# Side-chain replacements in a nanobody directed at a cyanophage beta-barrel protein

The starting design is a 120-residue nanobody (VHH) modelled against a cyanophage outer membrane protein-like beta-barrel domain-containing protein, where it sits mainly along the strands. All structures and binding outcomes here are computed rather than measured.

Target sequence: MIKVLAVAVSGVLAGSAAWAGPYVNVENNAGYSGGDYLGATTDFHVGFEGAQDVYSYYVQGGPAYSSPQGEDGEFELSGKIGGNVQATDQFGVYGELSFITADEDPSVGSKIGVKYSF

Starting nanobody: QVQLQESGGGLVQPGGSLRLSCAASGSDFEKYLFGWYRQAPGKQREQVATINTAGYTGYADSVKGRFTISRDNAKNTVYLQMNSLKPEDTAVYYCNAILVRGPGDFDNSWGQGTQVTVSS

Folding the sequences together gives this model.
């Protein structure tokens, strides 16, 4: 499954990736509820990003250190792919798919949104 | 949002050189991808060169070996060095900046353009 996902992501971006470039990204995402800390995930990713005309995209993945509140941290694998389309000068549409591994099944997330710029 | 101002365009003879500059105002310059695009009369706008956040570059086949994109994060400026210019390079050249990280944290800004004319 992870191999199939990585191949599919690479295949989708290969057609528009002639001028795409690599990058690295280290990011900590912490969670809180009512001010109470819930835990954090630190991603250590390599990725590719590119833009053409009104389109932009990114794909990244790598190790993730997951440290839930009150538990020992563990290393997982995580990744995400996302993109944006600037439909007009003021209106953009974006989406992202993401995953992080876990004991049984990976957690998968998706986001779709719009942004109006005044 | 980043605001972009191009400069450096003008009239040049075939075989000549020009250097375009794109000054960016706003925060987070280092997080943007930049590109140069051009549009000739009656034609669609085409991508000429791109540079990502890590400095990795890409070029259209028609300009490879003649044009060089670069960025100076200290001066918040992107450059397009154009050498061995041809009449076919005549166009309005636009600077484009795109922030691509994270949902809802994106920006796609364009400059007003600078005219480049290659004519004998």
């Amino acid at each position: 499954m992870i191999k199939v996902l990585a191949v599919a992501v690479s295949g989708v971006l290969a057609g528009s990736a002639a001028w795409a470039g690599p990058y690295v990204n280290v990011e900590n995402n912490a969670g809180y509820s009512g001010g109470d800390y819930l835990g954090a995930t630190t991603d250590f990713h390599v990725g590719f990003e590119g833009a053409q005309d009104v389109y932009s995209y990114y794909v990244q993945g790598g190790p993730a250190y997951s440290s839930p509140q009150g538990e020992d941290g563990e290393f997982e694998l995580s990744g995400k792919i996302g993109g944006n389309v600037q439909a007009t000068d003021q209106f953009g549409v974006y989406g992202e798919l993401s995953f992080i591994t876990a004991d049984e099944d990976p957690s998968v997330g998706s986001k779709i949104g719009v942004k109006y710029s005044f | 949002q980043v605001q972009l101002q191009e400069s450096g365009g003008g009239l040049v003879q075939p075989g000549g050189s020009l250097r375009l500059s794109c000054a960016a105002s706003g925060s987070d310059f280092e997080k943007y991808l930049f590109g140069w695009y051009r549009q000739a009369p009656g034609k669609q706008r085409e991508q000429v060169a791109t540079i990502n956040t890590a400095g990795y570059t890409g070029y259209a086949d028609s300009v490879k070996g003649r044009f060089t994109i670069s960025r100076d994060n200290a001066k918040n400026t992107v450059y397009l060095q154009m050498n061995s210019l041809k009449p076919e390079d005549t166009a309005v050249y636009y600077c484009n900046a795109i922030l691509v990280r994270g949902p809802g944290d994106f920006d796609n800004s364009w400059g007003q353009g600078t005219q480049v004319t290659v004519s004998s």

Numbering is sequential along each chain and follows no antibody scheme. The binder's CDR2 lies along target Trp19, Gly21 and Pro22, while its CDR3 reaches across to target Tyr94 and Lys115. Target Glu49 meets all three CDRs, through binder Leu33, Asn52, Thr53 and Arg101. Each candidate is made from the running best and compared with it.

Candidate 1. With p.Leu33Met/p.Gly104Ser, modelled binding holds about steady, and neither replacement is kept. In CDR1, methionine rests against target Glu49 and Gly50 as leucine does, suggesting that another flexible hydrophobic chain fits there. In CDR3, Ser104 lacks the glycine's backbone hydrogen bond to target Lys115, with no evident net cost.

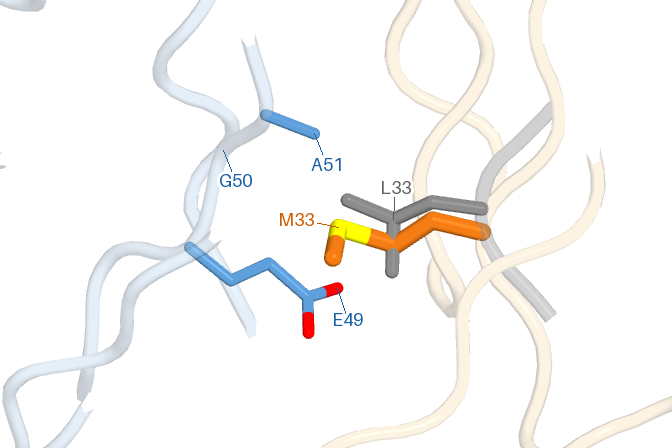
Close-up of p.Leu33Met with target Glu49, Gly50 and Ala51, showing the old side chain in gray, the new one in orange and target residues in blue. Each close-up shows one of several predicted models, with close polar atoms joined by dashes; the text counts only contacts that most of the models share.

Candidate 2. Relative to the running best, p.Gly58Ala weakens the predicted association and is not kept. Gly58 in CDR2 only grazes target Trp19, and the alanine variant cannot be placed reliably on the target. So marginal a contact does not explain the loss.

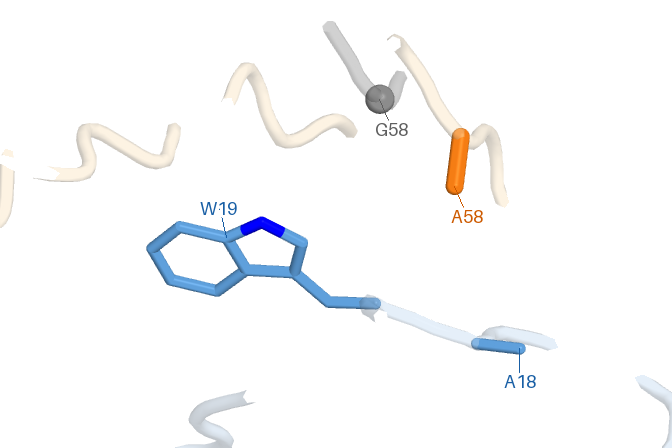
The p.Gly58Ala replacement with target Ala18 and Trp19.

Candidate 3. Owing to p.Thr53Ile, the modelled complex weakens, and threonine stays. This CDR2 residue hydrogen-bonds to target Glu49 through both backbone and side chain, whereas the variant has no dependable placement. Isoleucine keeps the branched shape but lacks the hydroxyl, probably depriving the carboxylate of a partner.

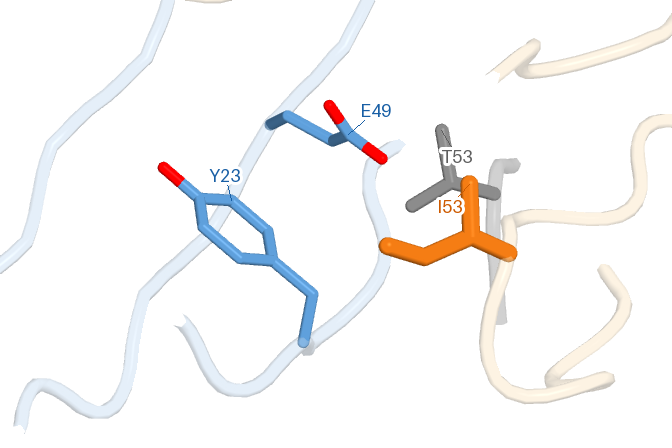
The p.Thr53Ile replacement with target Tyr23 and Glu49.

Candidate 4. Given p.Thr50Phe/p.Tyr56Phe, expected binding is greatly improved, and this becomes the running best. In CDR2, Phe50 extends threonine's contact with target Trp19 to Ala20, while Phe56 covers target Gly21 and Pro22 as tyrosine does. Binder Asn52 gains a hydrogen bond to target Glu49, and binder Thr53 settles against that residue. Nonpolar rings plausibly suit this tryptophan- and proline-bearing patch, but neither replacement can be credited alone.

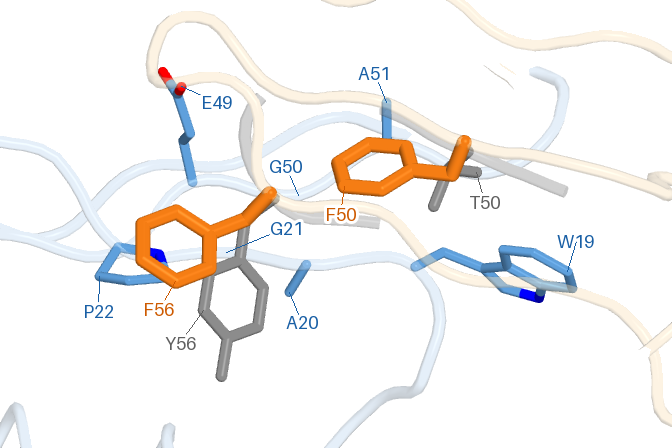
The p.Thr50Phe/p.Tyr56Phe replacements with target Trp19 to Pro22 and Glu49 to Ala51.

Candidate 5. For predicted binding, p.Ala54Pro/p.Tyr59Ser/p.Phe106Leu is essentially inconsequential and is not adopted. In CDR2, Pro54 retains alanine's contact with target Tyr23, and position 59 still only brushes target Trp19. In CDR3, Leu106 loses target Gly92 but keeps Asn84, Tyr94 and Lys115, including the backbone bond to the lysine. An aromatic ring therefore seems dispensable at 106.

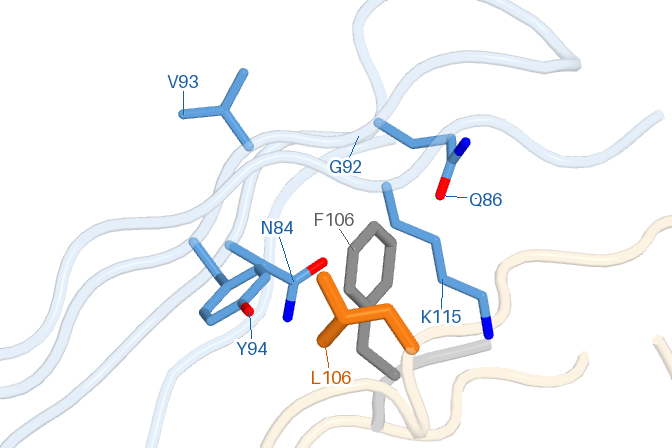
The p.Phe106Leu replacement with target Asn84, Gln86, Gly92, Val93, Tyr94 and Lys115.

Candidate 6. With p.Leu33Tyr, modelled binding drops sharply, so leucine remains. Its contact with target Glu49 and Gly50 gives way to an uncertain binding geometry. Since methionine appears tolerated, the likely difficulty is fitting a broad, rigid ring so close to the target strand.

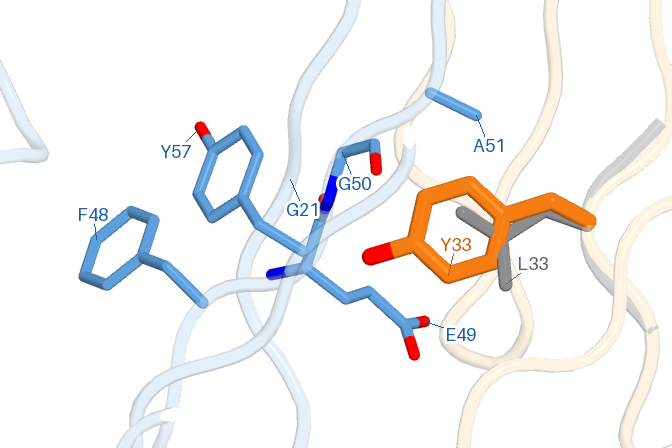
The p.Leu33Tyr variant laid onto the earlier design's pose, with target Gly21, Phe48 to Ala51 and Tyr57.

Candidate 7. Relative to the running best, p.Arg101Tyr loosens the predicted association and is set aside. Arginine in CDR3 lies against target Tyr23 and Tyr58 and forms a salt bridge with Glu49, while tyrosine makes no persistent contact. New contacts from binder Pro103 to target Tyr94 and Glu96 do not compensate. The site appears to suit arginine's flat, charged end, which can engage rings and a carboxylate together.

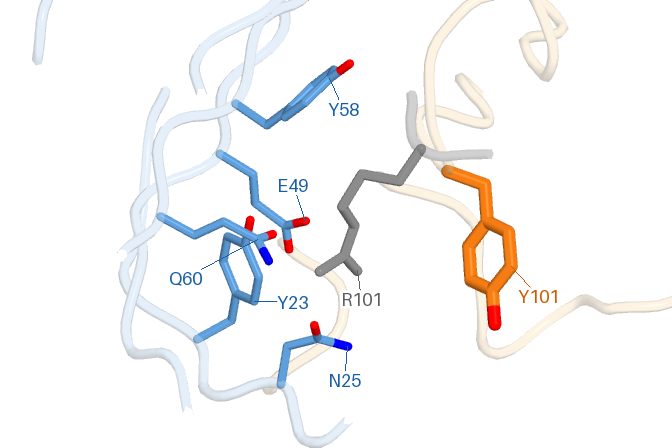
The p.Arg101Tyr replacement with target Tyr23, Asn25, Glu49, Tyr58 and Gln60.

Candidate 8. Owing to p.Leu33Phe/p.Thr53Ser/p.Asn108Leu, the computed complex weakens greatly, and the set is discarded. No reliable pose emerges. Leucine cannot supply the hydrogen bond from Asn108 in CDR3 to the backbone of target Asp53, and serine lacks the Thr53 methyl beside target Glu49. The ring at 33 is also suspect after candidate 6, but these effects are not separated.

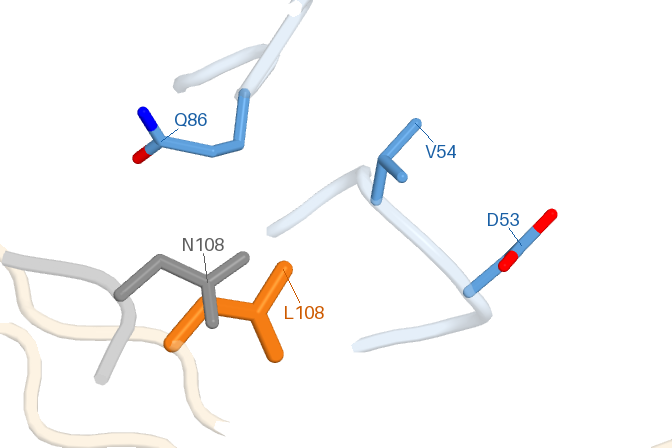
The p.Asn108Leu replacement with target Asp53, Val54 and Gln86.

Candidate 9. Given p.Thr53His/p.Val100Gln/p.Arg101Lys, expected binding is much diminished, and none is retained. His53 touches target Tyr23 and keeps a hydrogen bond to Glu49, but threonine's backbone bond is gone. In CDR3, Gln100 trades valine's contact with target Tyr58 for hydrogen bonds to Ser56, Asn84 and the Tyr57 backbone. Lys101 disengages despite its charge, and binder Asn52 loses its bonds to target Gly21 and Glu49. The new polar contacts apparently cannot offset the disruption around the glutamate.

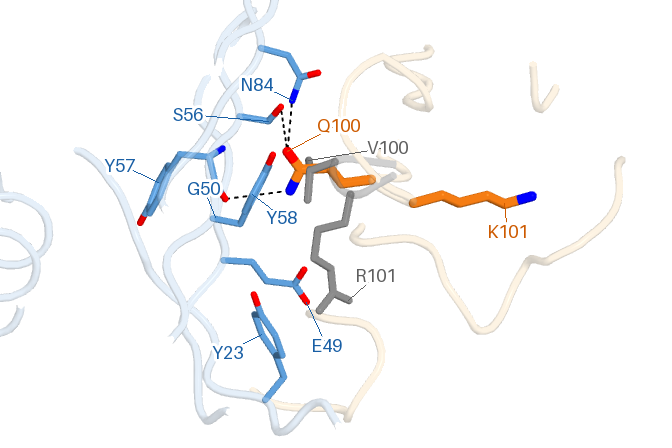
The p.Val100Gln/p.Arg101Lys replacements with target Tyr23, Glu49, Gly50, Ser56 to Tyr58 and Asn84.

Candidate 10. For predicted binding, p.Leu33Phe/p.Ala54Arg is very harmful and is dropped. Leu33 normally meets target Glu49 and Gly50, and Ala54 meets target Tyr23, but the variant's position is unresolved. The result again fits crowding by a ring at 33, although the much longer arginine could also contribute.

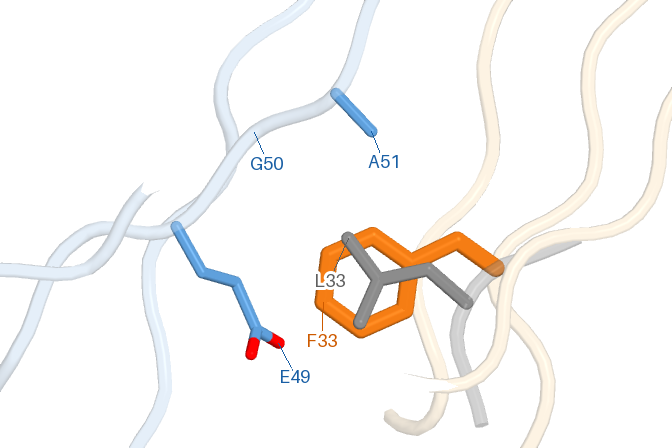
The p.Leu33Phe replacement with target Glu49, Gly50 and Ala51.

Candidate 11. With p.Asn52Arg/p.Phe56Tyr/p.Tyr59His, modelled binding falls steeply, and the running best stands. This CDR2 variant finds no trustworthy placement. Tyr56 is accommodated in the starting design, and position 59 is peripheral, so suspicion falls mainly on Arg52. Asparagine bonds to the backbone of target Gly21 and Pro22 and to Glu49, a compact arrangement that arginine probably overshoots.

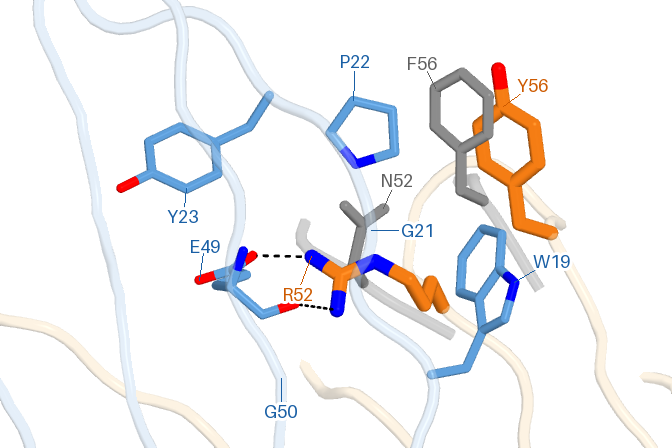
The p.Asn52Arg/p.Phe56Tyr replacements with target Trp19, Gly21 to Tyr23, Glu49 and Gly50.

Candidate 12. Relative to the running best, p.Gly58Ala/p.Val100Ile/p.Phe106Ile strengthens the predicted association, and all are carried forward. Ala58 now rests on target Trp19, where glycine makes only glancing contact. Ile100 keeps valine's contacts with target Ser56 and Tyr58, Ile106 preserves those of phenylalanine, and binder Gly104 regains its backbone bond to target Lys115. Branched aliphatic chains may fit these strand surfaces well, though no single replacement is isolated. Ala58 is unfavorable alone in candidate 2, so its effect either depends on context or is outweighed here.

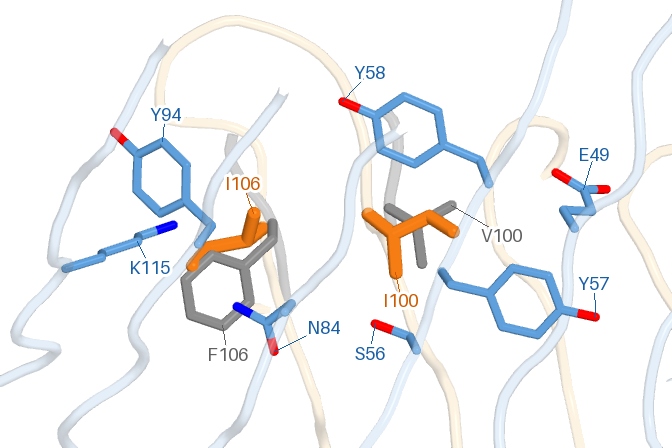
The p.Val100Ile/p.Phe106Ile replacements with target Glu49, Ser56 to Tyr58, Asn84, Tyr94 and Lys115.

Candidate 13. Owing to p.Asn52Ser/p.Gly104Phe, the modelled complex weakens markedly, and neither is kept. Ser52 loses asparagine's hydrogen bonds and scarcely reaches target Glu49, whereas Phe104 keeps the backbone bond to target Lys115. Binder Ala60 also leaves target Trp19, and binder Ile106 loses packing against target Gly92 and Lys115. Serine is probably too short for its site, though the added ring may share responsibility.

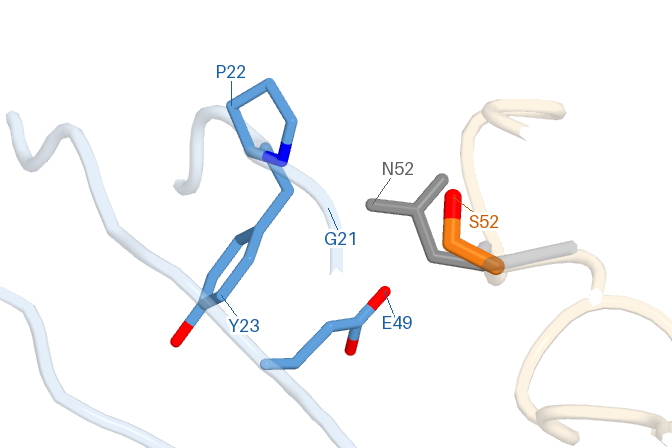
The p.Asn52Ser replacement with target Gly21, Pro22, Tyr23 and Glu49.

Candidate 14. Given p.Leu33Val/p.Asn52Gln/p.Asn108Ile, expected binding is severely diminished, and the set is abandoned. The variant cannot be docked with confidence. Valine shortens the chain facing target Glu49 and Gly50, glutamine lengthens the amide's reach at target Gly21 and Pro22, and isoleucine removes the amide serving target Asp53. Any of these could matter.

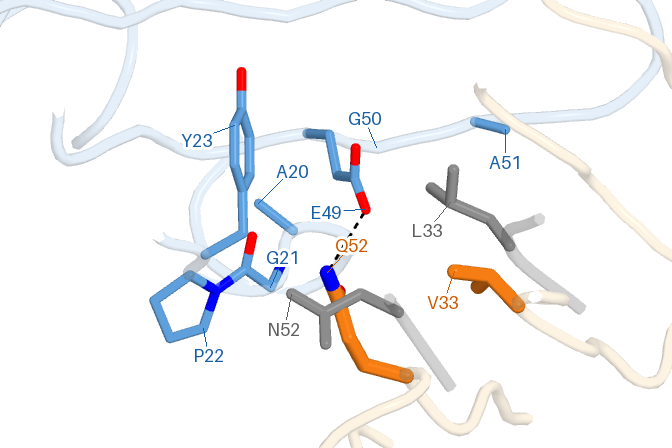
The p.Leu33Val/p.Asn52Gln replacements with target Ala20 to Tyr23 and Glu49 to Ala51.

Candidate 15. For predicted binding, p.Ala54Gly/p.Phe56Met/p.Ile106Thr is harmful and is not adopted. Gly54 loses target Tyr23, and Met56 retains target Pro22 but not Gly21. Thr106 keeps target Asn84 and the backbone bond to Lys115, but no longer lies against Gly92, Tyr94 or Lys115. Each replacement sheds packing, which plausibly adds up to the loss.

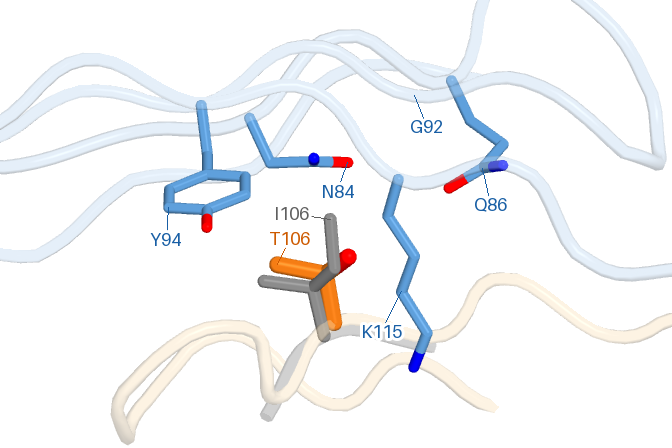
The p.Ile106Thr replacement with target Asn84, Gln86, Gly92, Tyr94 and Lys115.

Candidate 16. With p.Leu33Ile, modelled binding is about level, and leucine is retained. Isoleucine keeps target Glu49 and exchanges Gly50 for Ala51. A nonaromatic hydrophobic chain of about this size seems sufficient.

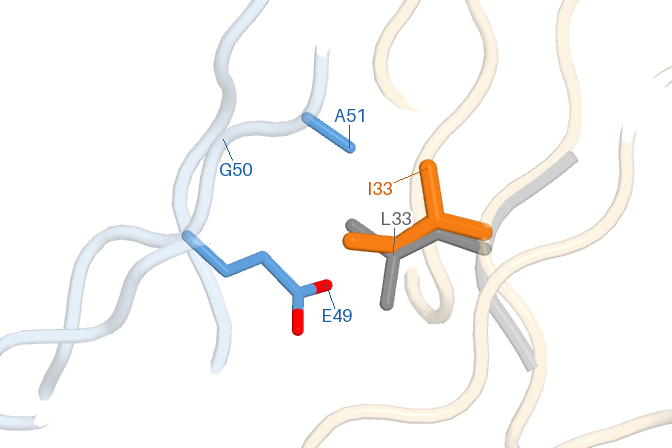
The p.Leu33Ile replacement with target Glu49, Gly50 and Ala51.

Candidate 17. Relative to the running best, p.Ile98Val strengthens the predicted association and is carried forward. Both side chains at this CDR3 position touch target Ala51, and binder Gln1 gains a hydrogen bond to the backbone of target Asp89. The smaller chain may let the nanobody settle differently, but the local contacts do not explain the gain.

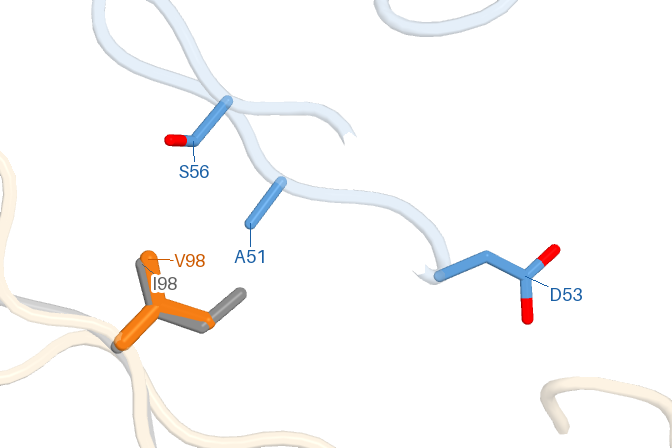
The p.Ile98Val replacement with target Ala51, Asp53 and Ser56.

Candidate 18. Owing to p.Phe56Leu, the computed complex weakens substantially, and phenylalanine stays. Leucine still touches target Pro22, but binder Asn52 loses its bonds to target Gly21 and Glu49, and binder Gln1 loses its bond to target Asp89. Binder Pro103 gains contact with target Glu96 without rescuing the result. A ring against the proline may help hold CDR2 in place, consistent with the reduced contact of Met56.

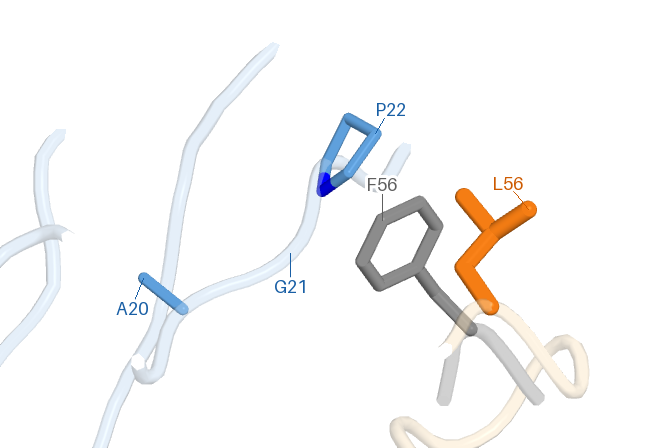
The p.Phe56Leu replacement with target Ala20, Gly21 and Pro22.

The best design overall is candidate 17, which carries p.Thr50Phe/p.Tyr56Phe/p.Gly58Ala/p.Ile98Val/p.Val100Ile/p.Phe106Ile. Its interface is confidently modelled, and its predicted binding is far stronger than that of the starting design.

Final nanobody: QVQLQESGGGLVQPGGSLRLSCAASGSDFEKYLFGWYRQAPGKQREQVAFINTAGFTAYADSVKGRFTISRDNAKNTVYLQMNSLKPEDTAVYYCNAVLIRGPGDIDNSWGQGTQVTVSS

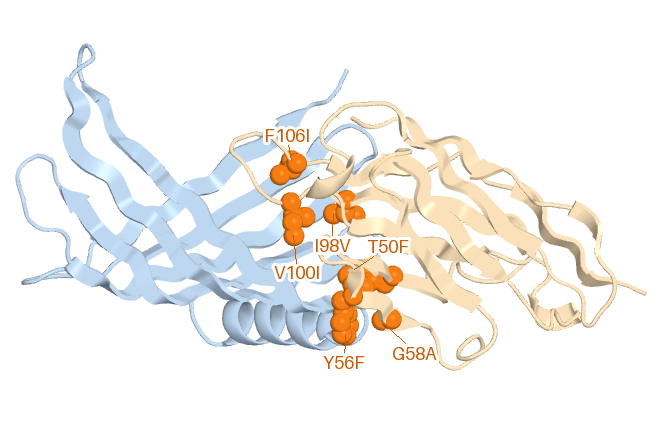
The whole final complex, with the target in pale blue, the binder in pale orange and side chains that differ from the start as orange spheres.

The predictions favor a binder that surrounds target Glu49 with well-fitted polar partners: Asn52, which also bonds to the target backbone, Thr53 with its hydroxyl, and Arg101, which also meets target Tyr23 and Tyr58. Beside them, they favor Phe50 on target Trp19 and an aromatic ring at 56 on target Pro22. Binder position 33 accepts leucine, isoleucine or, apparently, methionine. In CDR3, the favored set is valine at 98 against target Ala51, isoleucine at 100 against target Ser56 and Tyr58, and a sizeable hydrophobic residue at 106 against target Tyr94 and Lys115.

The predictions argue against rings at binder position 33, leucine at 56, isoleucine at 53 and tyrosine at 101. Replacing Asn52 or Asn108, or putting lysine at 101, also looks unfavorable, although that evidence comes only from combined replacements.